The starting design is an antibody Fv modelled against a PKD/Chitinase domain-containing protein from Oxalobacteraceae.

Target: MRKTSILILFLLSACGGGNYEPQANRAPVANAGPAQTVAAGTSIKLAGSGTDADQDIVLYSWTLTKPTGSSATLLNYHVATPTFFADLPGTYVATLVVNDGKLDSAPSSVTITAN

Starting design: VH: EVQLVESGGGLVQPGGSLRLSCAASGFAFRHNPMNWVRQAPGKGLEWVGEILFKALDYTTHYAESVKGRFTISRDDSKNSLYLQMNSLKTEDTAVYYCARFYVVLRRRNQKRAEDVPWGQGTTVTVSS VL: DIVMTQTPLSLSVTPGQPASISCKSSQSLFQEDDDNTLNWVLQKPGQSPQRLIYEISNRYSGVPDRFSGSGSGTDFTLKISRVEAEDVGVYYCMQRLKLYTFGQGTKLEIK

Modelled complex:
């Protein structure tokens, strides 16, 4: 049986309080950063971010969709600012999901155009 | 209780196949990237591969030494991670571990990594 | 691909004395705003690996403060200020910049 304390009831004093519950964990929000246009043969740094209303440490995960024949791979794809080398011209799409160990964000995608 | 338990190891001939399993409990398995690592007898640790999660289409990455022969999959409804090993070679002989490499603790503005212990491993022997 | 080279490969230490293990990467592990490209793992005799250090220098929960990590770029060091009998085992560095690669391991023994 979970214990409910009188301290938890501060929010609703009119009837002796209601159910006071700890703030539920909320899903973090991913932002894959701004689109970029670069020359092919350029190393790209993504500018991802994640916010959590509970200010928890956010786990980052990225994937990269690349042009046919590209050998591009994300370096350090579990951080906010991974990099890749845009070896061929075309459209690269980087997708970020962040989580707080319990809930995932919605995916956030960004287009990197190499010319 | 947070736990990873590997199974499915055994003796197999070169060219054969084997499927390893990893049962996870005590953490939000379905939201975590998962990894396979192996250790040949008397040797060091070698990363085998990683699988992401549903929100990123279960994307996989493999060490070059196993690419094309090994396939990582997962079943989030069973909290289970799998390694399908095909075209096995004697150099694939090892203890195989599943692991969660990135552990993030929920702390206000403070980083505190809490361990998801590696499992005990399961032994694969590829021999004639 | 990033190669991780550890030195020494074997280390014999009198109890109470310090120990130092070097880990060098074939390319820089520097990432602006993130140090989680280099971790340390310990495997005690007969046991599964256990995490020791993340983000170059941060100890996992339960790791004694006699363990410290440092370094940048291509050069990283794990130090034990006073070696105890329970510290015996094989220490691995692992890079996380381009997929994952472990060093060869450094076996720590008590003499």
């Amino acid at each position: 049986m979970r214990k409910t304390s009188i301290l938890i009831l501060f929010l609703l004093s009119a009837c002796g309080g209601g159910n006071y519950e700890p703030q539920a964990n909320r899903a973090p929000v991913a932002n894959a950063g701004p689109a970029q246009t670069v020359a092919a043969g350029t190393s790209i740094k993504l500018a991802g971010s994640g916010t959590d209303a509970d200010q928890d440490i956010v786990l980052y995960s990225w994937t990269l969709t690349k042009p046919t024949g590209s050998s591009a791979t994300l370096l350090n794809y579990h951080v906010a600012t991974p990099t890749f080398f845009a070896d061929l011209p075309g459209t690269y799409v980087a997708t970020l999901v962040v989580n707080d160990g319990k809930l995932d964000s919605a995916p956030s995608s960004v287009t990197i155009t190499a010319n | 209780e947070v736990q990873l338990v590997e199974s499915g190891g055994g003796l197999v001939q070169p060219g054969g196949s084997l499927r390893l399993s990893c049962a996870a409990s005590g953490f939000a398995f379905r939201h975590n990237p998962m990894n396979w690592v192996r250790q040949a007898p008397g040797k060091g640790l070698e990363w085998v591969g990683e699988i992401l999660f549903k929100a990123l289409d279960y994307t996989t990455h493999y060490a070059e030494s196993v690419k094309g022969r090994f396939t990582i999959s997962r079943d989030d409804s069973k909290n289970s991670l799998y390694l399908q090993m095909n075209s096995l070679k004697t150099e694939d002989t090892a203890v195989y571990y599943c692991a969660r490499f990135y552990v993030v603790l929920r702390r206000r503005n403070q980083k505190r990594a809490e361990d998801v212990p590696w499992g005990q491993g399961t032994t694969v022997t590829v021999s004639s | 691909d990033i190669v991780m080279t550890q030195t020494p490969l074997s280390l014999s230490v009198t109890p109470g004395q310090p120990a130092s293990i070097s880990c060098k990467s074939s390319q820089s592990l520097f990432q602006e705003d993130d140090d989680n490209t280099l971790n340390w793992v310990l495997q005690k005799p007969g046991q599964s690996p256990q995490r020791l250090i993340y983000e170059i220098s941060n100890r996992y929960s339960g790791v004694p403060d006699r363990f410290s990590g440092s370094g940048s770029g291509t050069d990283f060091t794990l130090k034990i200020s006073r070696v105890e009998a329970e510290d015996v085992g094989v220490y691995y560095c692992m890079q996380r910049l381009k997929l994952y690669t472990f060093g060869q391991g450094t076996k720590l023994e008590i003499k």

Every structure and every effect on binding here is a computed prediction, not a measurement. Numbering is sequential along each chain: H: and L: mark the antibody's heavy and light chains, and target residues have no prefix.

The heavy chain lays H:F53 and H:L56 across the target's strands near S61 and V97, while H:H31 reaches the loop carrying K102 and D104. Both chains meet the loop from L75 to H78, where H:E50 hydrogen bonds to Y77 and H78. Each round is compared with the baseline, the best design so far.

What happens in round 1, with V to M at position H:104 and R to T at position H:107? The valine grazes V58, and the arginine makes a backbone hydrogen bond with D56.

Result: The pair is predicted to be harmless but no improvement, so the baseline stays. H:M104 still only grazes V58, and H:T107 rests against D56 without the hydrogen bond, suggesting that this bond is dispensable.

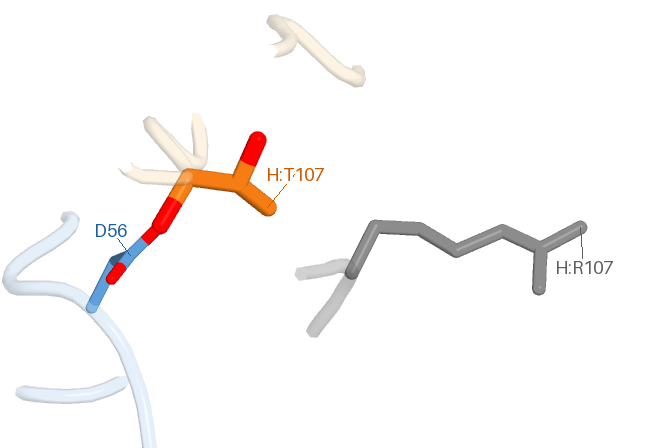
R to T at position H:107 beside D56, with the old binder laid onto the new pose, the old side chain gray, the new one orange and the target blue. Here and below, any dashes link polar atoms that lie close in one sampled model; the description keeps to bonds found in a majority of the models.

How does round 2 fare, with P to T at position H:33 and Y to L at position L:100? The proline sits against H78, and the tyrosine brushes Y77 and H78.

Result: These replacements are predicted to be very harmful and are dropped. The complex cannot be modelled with confidence, so there are no reliable contacts to explain the loss.

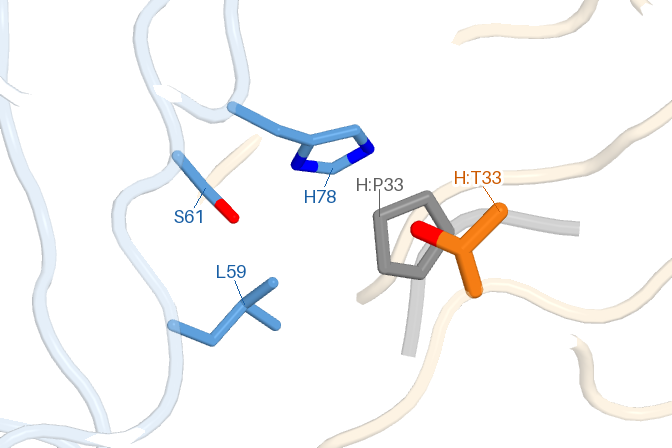
P to T at position H:33, with the target's L59, S61 and H78.

What about round 3, T to N at position L:37 and L to Y at position L:97? The threonine just reaches N76. The leucine lies against L75 and N76, and its backbone hydrogen bonds to that of N76.

Result: Predicted to be helpful, both replacements join the baseline. The new residues keep the old contacts, while H:Y102 gains contact with H78 and L:E32 loses its salt bridge to K45. The broader tyrosine may cover the loop better, though neither replacement is tested alone.

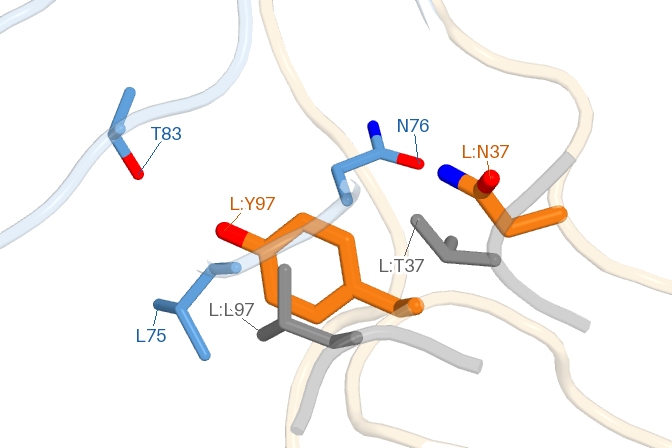
L to Y at position L:97 and T to N at position L:37, with L75, N76 and T83.

What comes of Y to S at position H:102 and Y to H at position L:100 in round 4? H:Y102 leans on L59 and H78, while L:Y100 skims Y77 and H78.

Result: The change is predicted to be harmful, and the baseline stands. H:S102 keeps L59 but loses H78, and L:H100 remains peripheral. H:P33 and H:E50 also lose H78, although L:R96 picks it up. A ring at H:102 may help organize this patch.

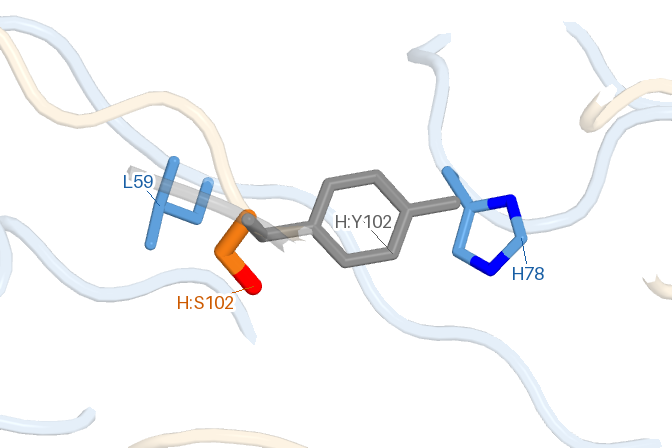
Y to S at position H:102, next to L59 and H78.

How does the interface take round 5, H to Y at position H:31 and P to S at position H:33? The histidine hydrogen bonds to D104 and the backbone of K102. The proline contacts L59 and H78.

Result: This is predicted to be very harmful, so neither is kept. H:Y31 lies along K102, L103 and D104 without those hydrogen bonds, and H:S33 finds no steady partner. H:E50 loses its bond to H78, and H:Y102 leaves L59 and H78. Either disturbed patch could account for the decline.

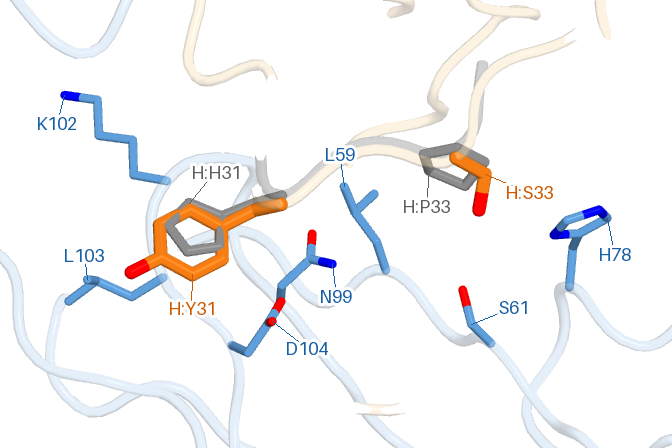
H to Y at position H:31 and P to S at position H:33, with target residues including L59, H78, K102 and D104.

What do V to S at position H:104 and K to N at position L:98 do in round 6? The valine lightly touches V58 and G101, and the lysine rests on L75.

Result: They are predicted to be helpful and are carried forward. H:S104 settles against V58, and H:N98 keeps the L75 contact. A smaller residue may let the heavy-chain loop approach more closely, but the gain could equally come from replacing the lysine.

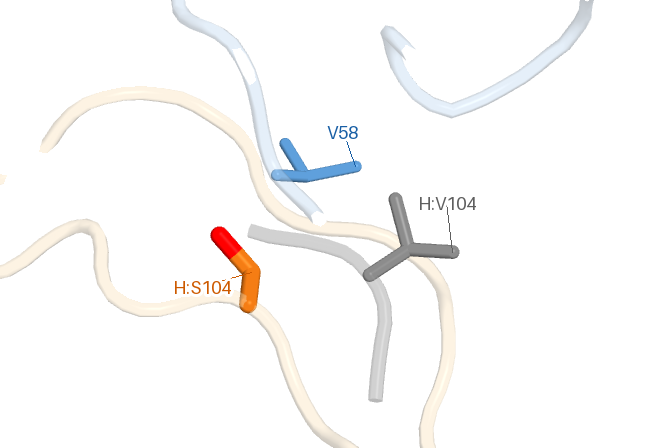
V to S at position H:104 near V58, with the old binder laid onto the new pose.

Where does round 7 lead, with N to F at position H:32 and R to Y at position H:106? The asparagine has no consistent contact. The arginine touches V58 and forms a salt bridge with D56.

Result: The pair is predicted to be harmful and is set aside. H:F32 reaches L59, but H:Y106 merely brushes I57. The pose shifts, separating H:P33 from L59 and H78 and breaking the bond from H:E50 to H78. New contacts with Y60 and K45 apparently do not compensate.

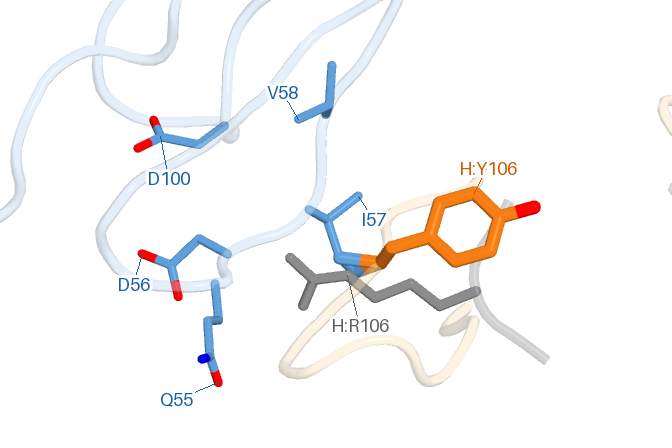
R to Y at position H:106, among Q55, D56, I57, V58 and D100.

What follows from Y to F at position H:102 and S to V at position H:104 in round 8? In this baseline the tyrosine only grazes V58, while the serine sits against it.

Result: The combination is predicted to be harmless, with no gain, and the baseline is retained. H:F102 contacts L59 and H78, while H:V104 eases away from V58. The tyrosine's hydroxyl looks unnecessary, although opposing effects could be cancelling.

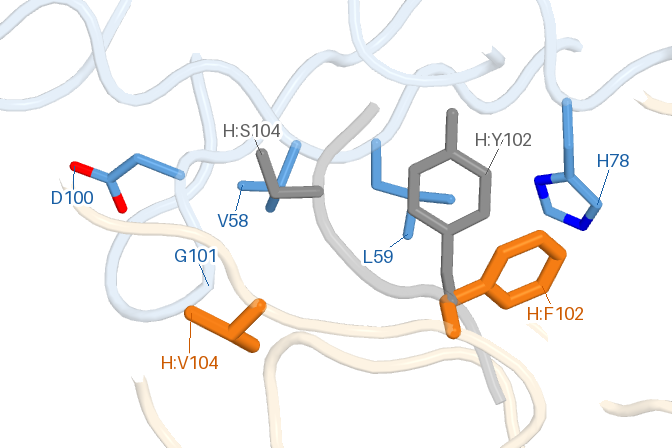
Y to F at position H:102 and S to V at position H:104, with V58, L59, H78, D100 and G101.

How about round 9, N to Y at position L:36 and R to T at position L:96? The asparagine has no steady partner on the target, and the arginine just reaches N76.

Result: Together they are predicted to be helpful, giving a new baseline. L:Y36 still makes no steady contact, and L:T96 only skims N76. Elsewhere, H:R106 moves near the similarly charged K102. These contacts do not explain the gain.

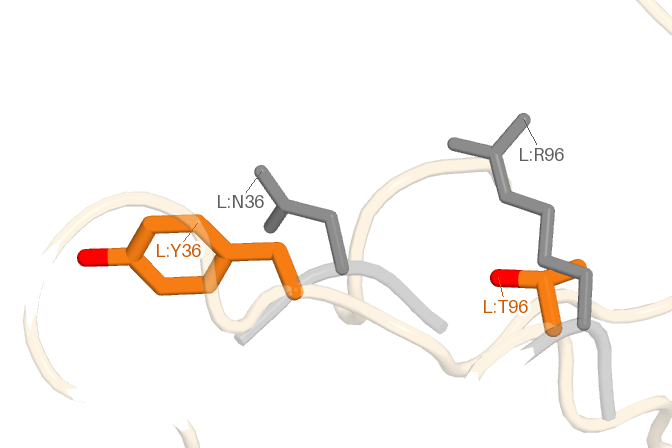
R to T at position L:96 and N to Y at position L:36, with no target residue close enough to draw.

What does round 10 bring, with L to I at position H:56 and Y to D at position L:97? The leucine spans S61, W62, T63, T95 and V97. The tyrosine covers L75 and N76.

Result: The outcome is predicted to be very harmful, and both are discarded. H:I56 loses T95. H:D97 keeps the backbone bond and adds another hydrogen bond to N76, but gives up the tyrosine's packing. The pose shifts, and L:D33 loses a salt bridge to K45. Reduced nonpolar contact at either site is a plausible cause.

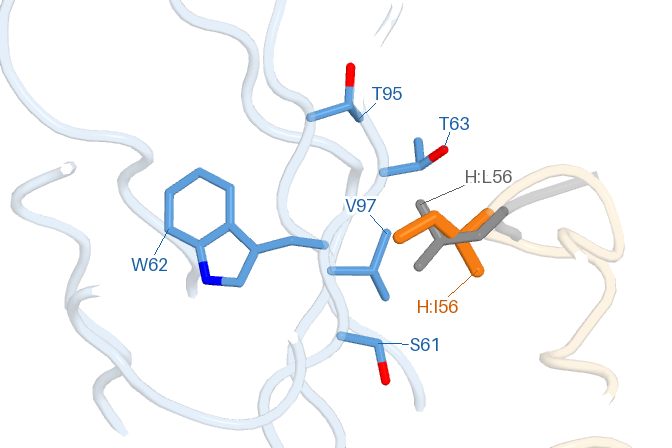
L to I at position H:56, with S61, W62, T63, T95 and V97.

What is the effect of E to Q at position H:50 and R to Y at position H:106 in round 11? The glutamate hydrogen bonds to Y77 and H78, and the arginine now lies against K102.

Result: The baseline holds, as the pair is predicted to be very harmful. H:Q50 bonds only to Y77, and H:Y106 hardly reaches D56 and I57. H:P33 and H:Y102 both lose L59. Glutamate's carboxylate may suit H78 better than an amide does, but tyrosine at H:106 also featured in round 7's decline.

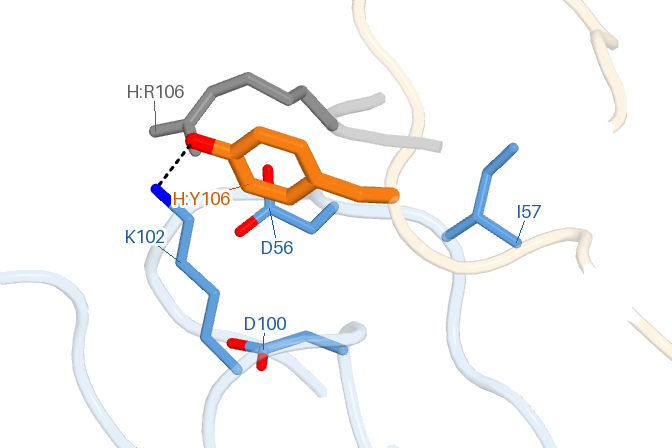
R to Y at position H:106, with D56, I57, D100 and K102.

How does round 12 turn out, with Q to Y at position L:31 and T to Y at position L:96? The glutamine hydrogen bonds to N76 and T81, and the threonine brushes N76.

Result: The two tyrosines are predicted to be very harmful and are not kept. L:Y31 rests on K45 and T83 without the glutamine's bonds, and the salt bridge from L:D33 to K45 disappears. Losing this polar network is a likely cause, though the still peripheral L:Y96 may contribute through its bulk.

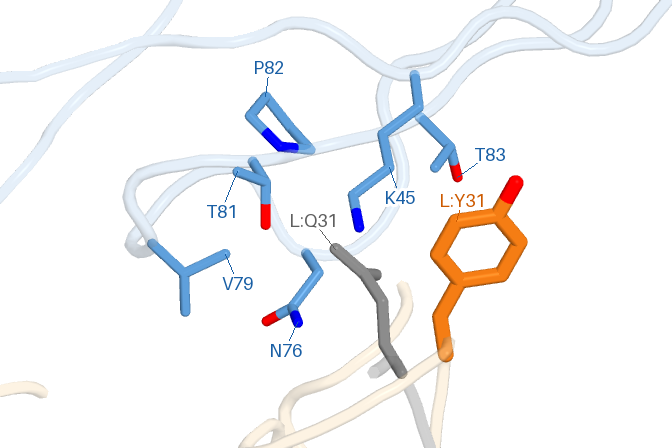
Q to Y at position L:31, with target residues including K45, N76, T81 and T83.

What happens with Y to D at position H:102 and Y to L at position L:97 in round 13? H:Y102 contacts L59 and H78 in this baseline, and L:Y97 covers L75 and N76.

Result: Predicted to be harmful, the pair is left behind. H:D102 has no stable contact, and L:L97 holds N76 but loses L75. A small charged side chain is probably a poor partner for the nonpolar L59, and the return to leucine may undo round 3's gain.

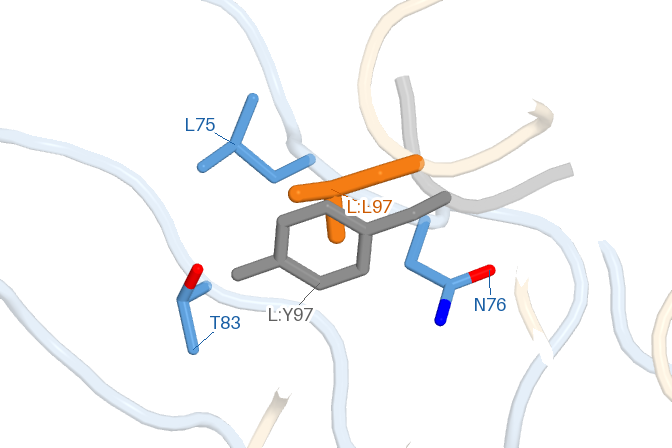
Y to L at position L:97, beside L75, N76 and T83.

What do P to Y at position H:33 and L to A at position H:56 do in round 14? The proline touches L59 and H78, and the leucine stretches across the strands carrying S61 and V97.

Result: They are predicted to be very harmful, leaving the baseline unchanged. H:Y33 contacts L59, S61 and H78 and bonds to the backbone of Y60, while H:A56 only grazes S61 and T63. The uncovered strand surface is a likely cost, but proline's rigidity may matter too, since every round replacing it fares badly.

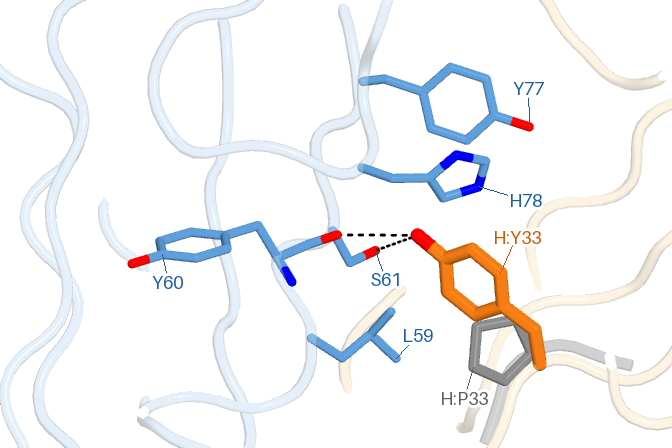
P to Y at position H:33, with L59, Y60, S61, Y77 and H78.

The best design is the baseline from round 9, predicted to bind far better than the start. It carries H:S104, L:Y36, L:N37, L:T96, L:Y97 and L:N98.

Final design: VH: EVQLVESGGGLVQPGGSLRLSCAASGFAFRHNPMNWVRQAPGKGLEWVGEILFKALDYTTHYAESVKGRFTISRDDSKNSLYLQMNSLKTEDTAVYYCARFYVSLRRRNQKRAEDVPWGQGTTVTVSS VL: DIVMTQTPLSLSVTPGQPASISCKSSQSLFQEDDDYNLNWVLQKPGQSPQRLIYEISNRYSGVPDRFSGSGSGTDFTLKISRVEAEDVGVYYCMQTYNLYTFGQGTKLEIK

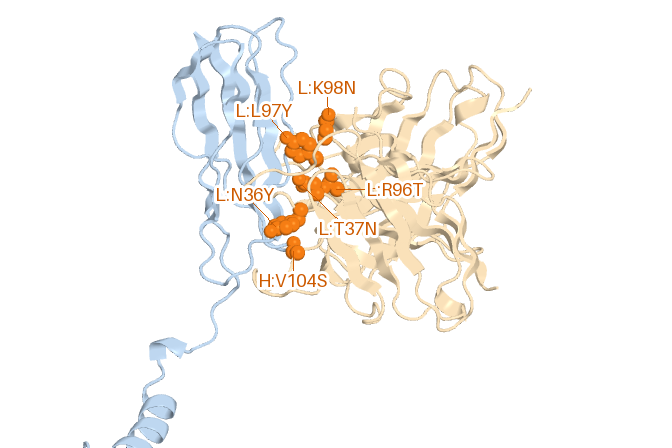
The whole final complex, with the target pale blue, the binder pale orange and side chains that differ from the start as orange spheres.

Because replacements always come in pairs, what this target wants at any one position is an inference. On its strands, the predictions favor nonpolar cover from leucine at H:56, alongside H:F53. Around L59, Y77 and H78 they favor proline at H:33, glutamate at H:50 and an aromatic ring, tyrosine or phenylalanine, at H:102. Against L75 and N76 they favor a large side chain at L:97, preferably tyrosine.

At the edges, they favor hydrogen bonders: histidine at H:31 for K102 and D104, and glutamine at L:31 for N76 and T81, with L:D33 pairing with K45. Positions H:104 and H:107 look tolerant. The predictions argue against tyrosine at H:31, L:31 or H:106, small polar residues at H:102 or L:97, and shortening or reshaping the leucine at H:56.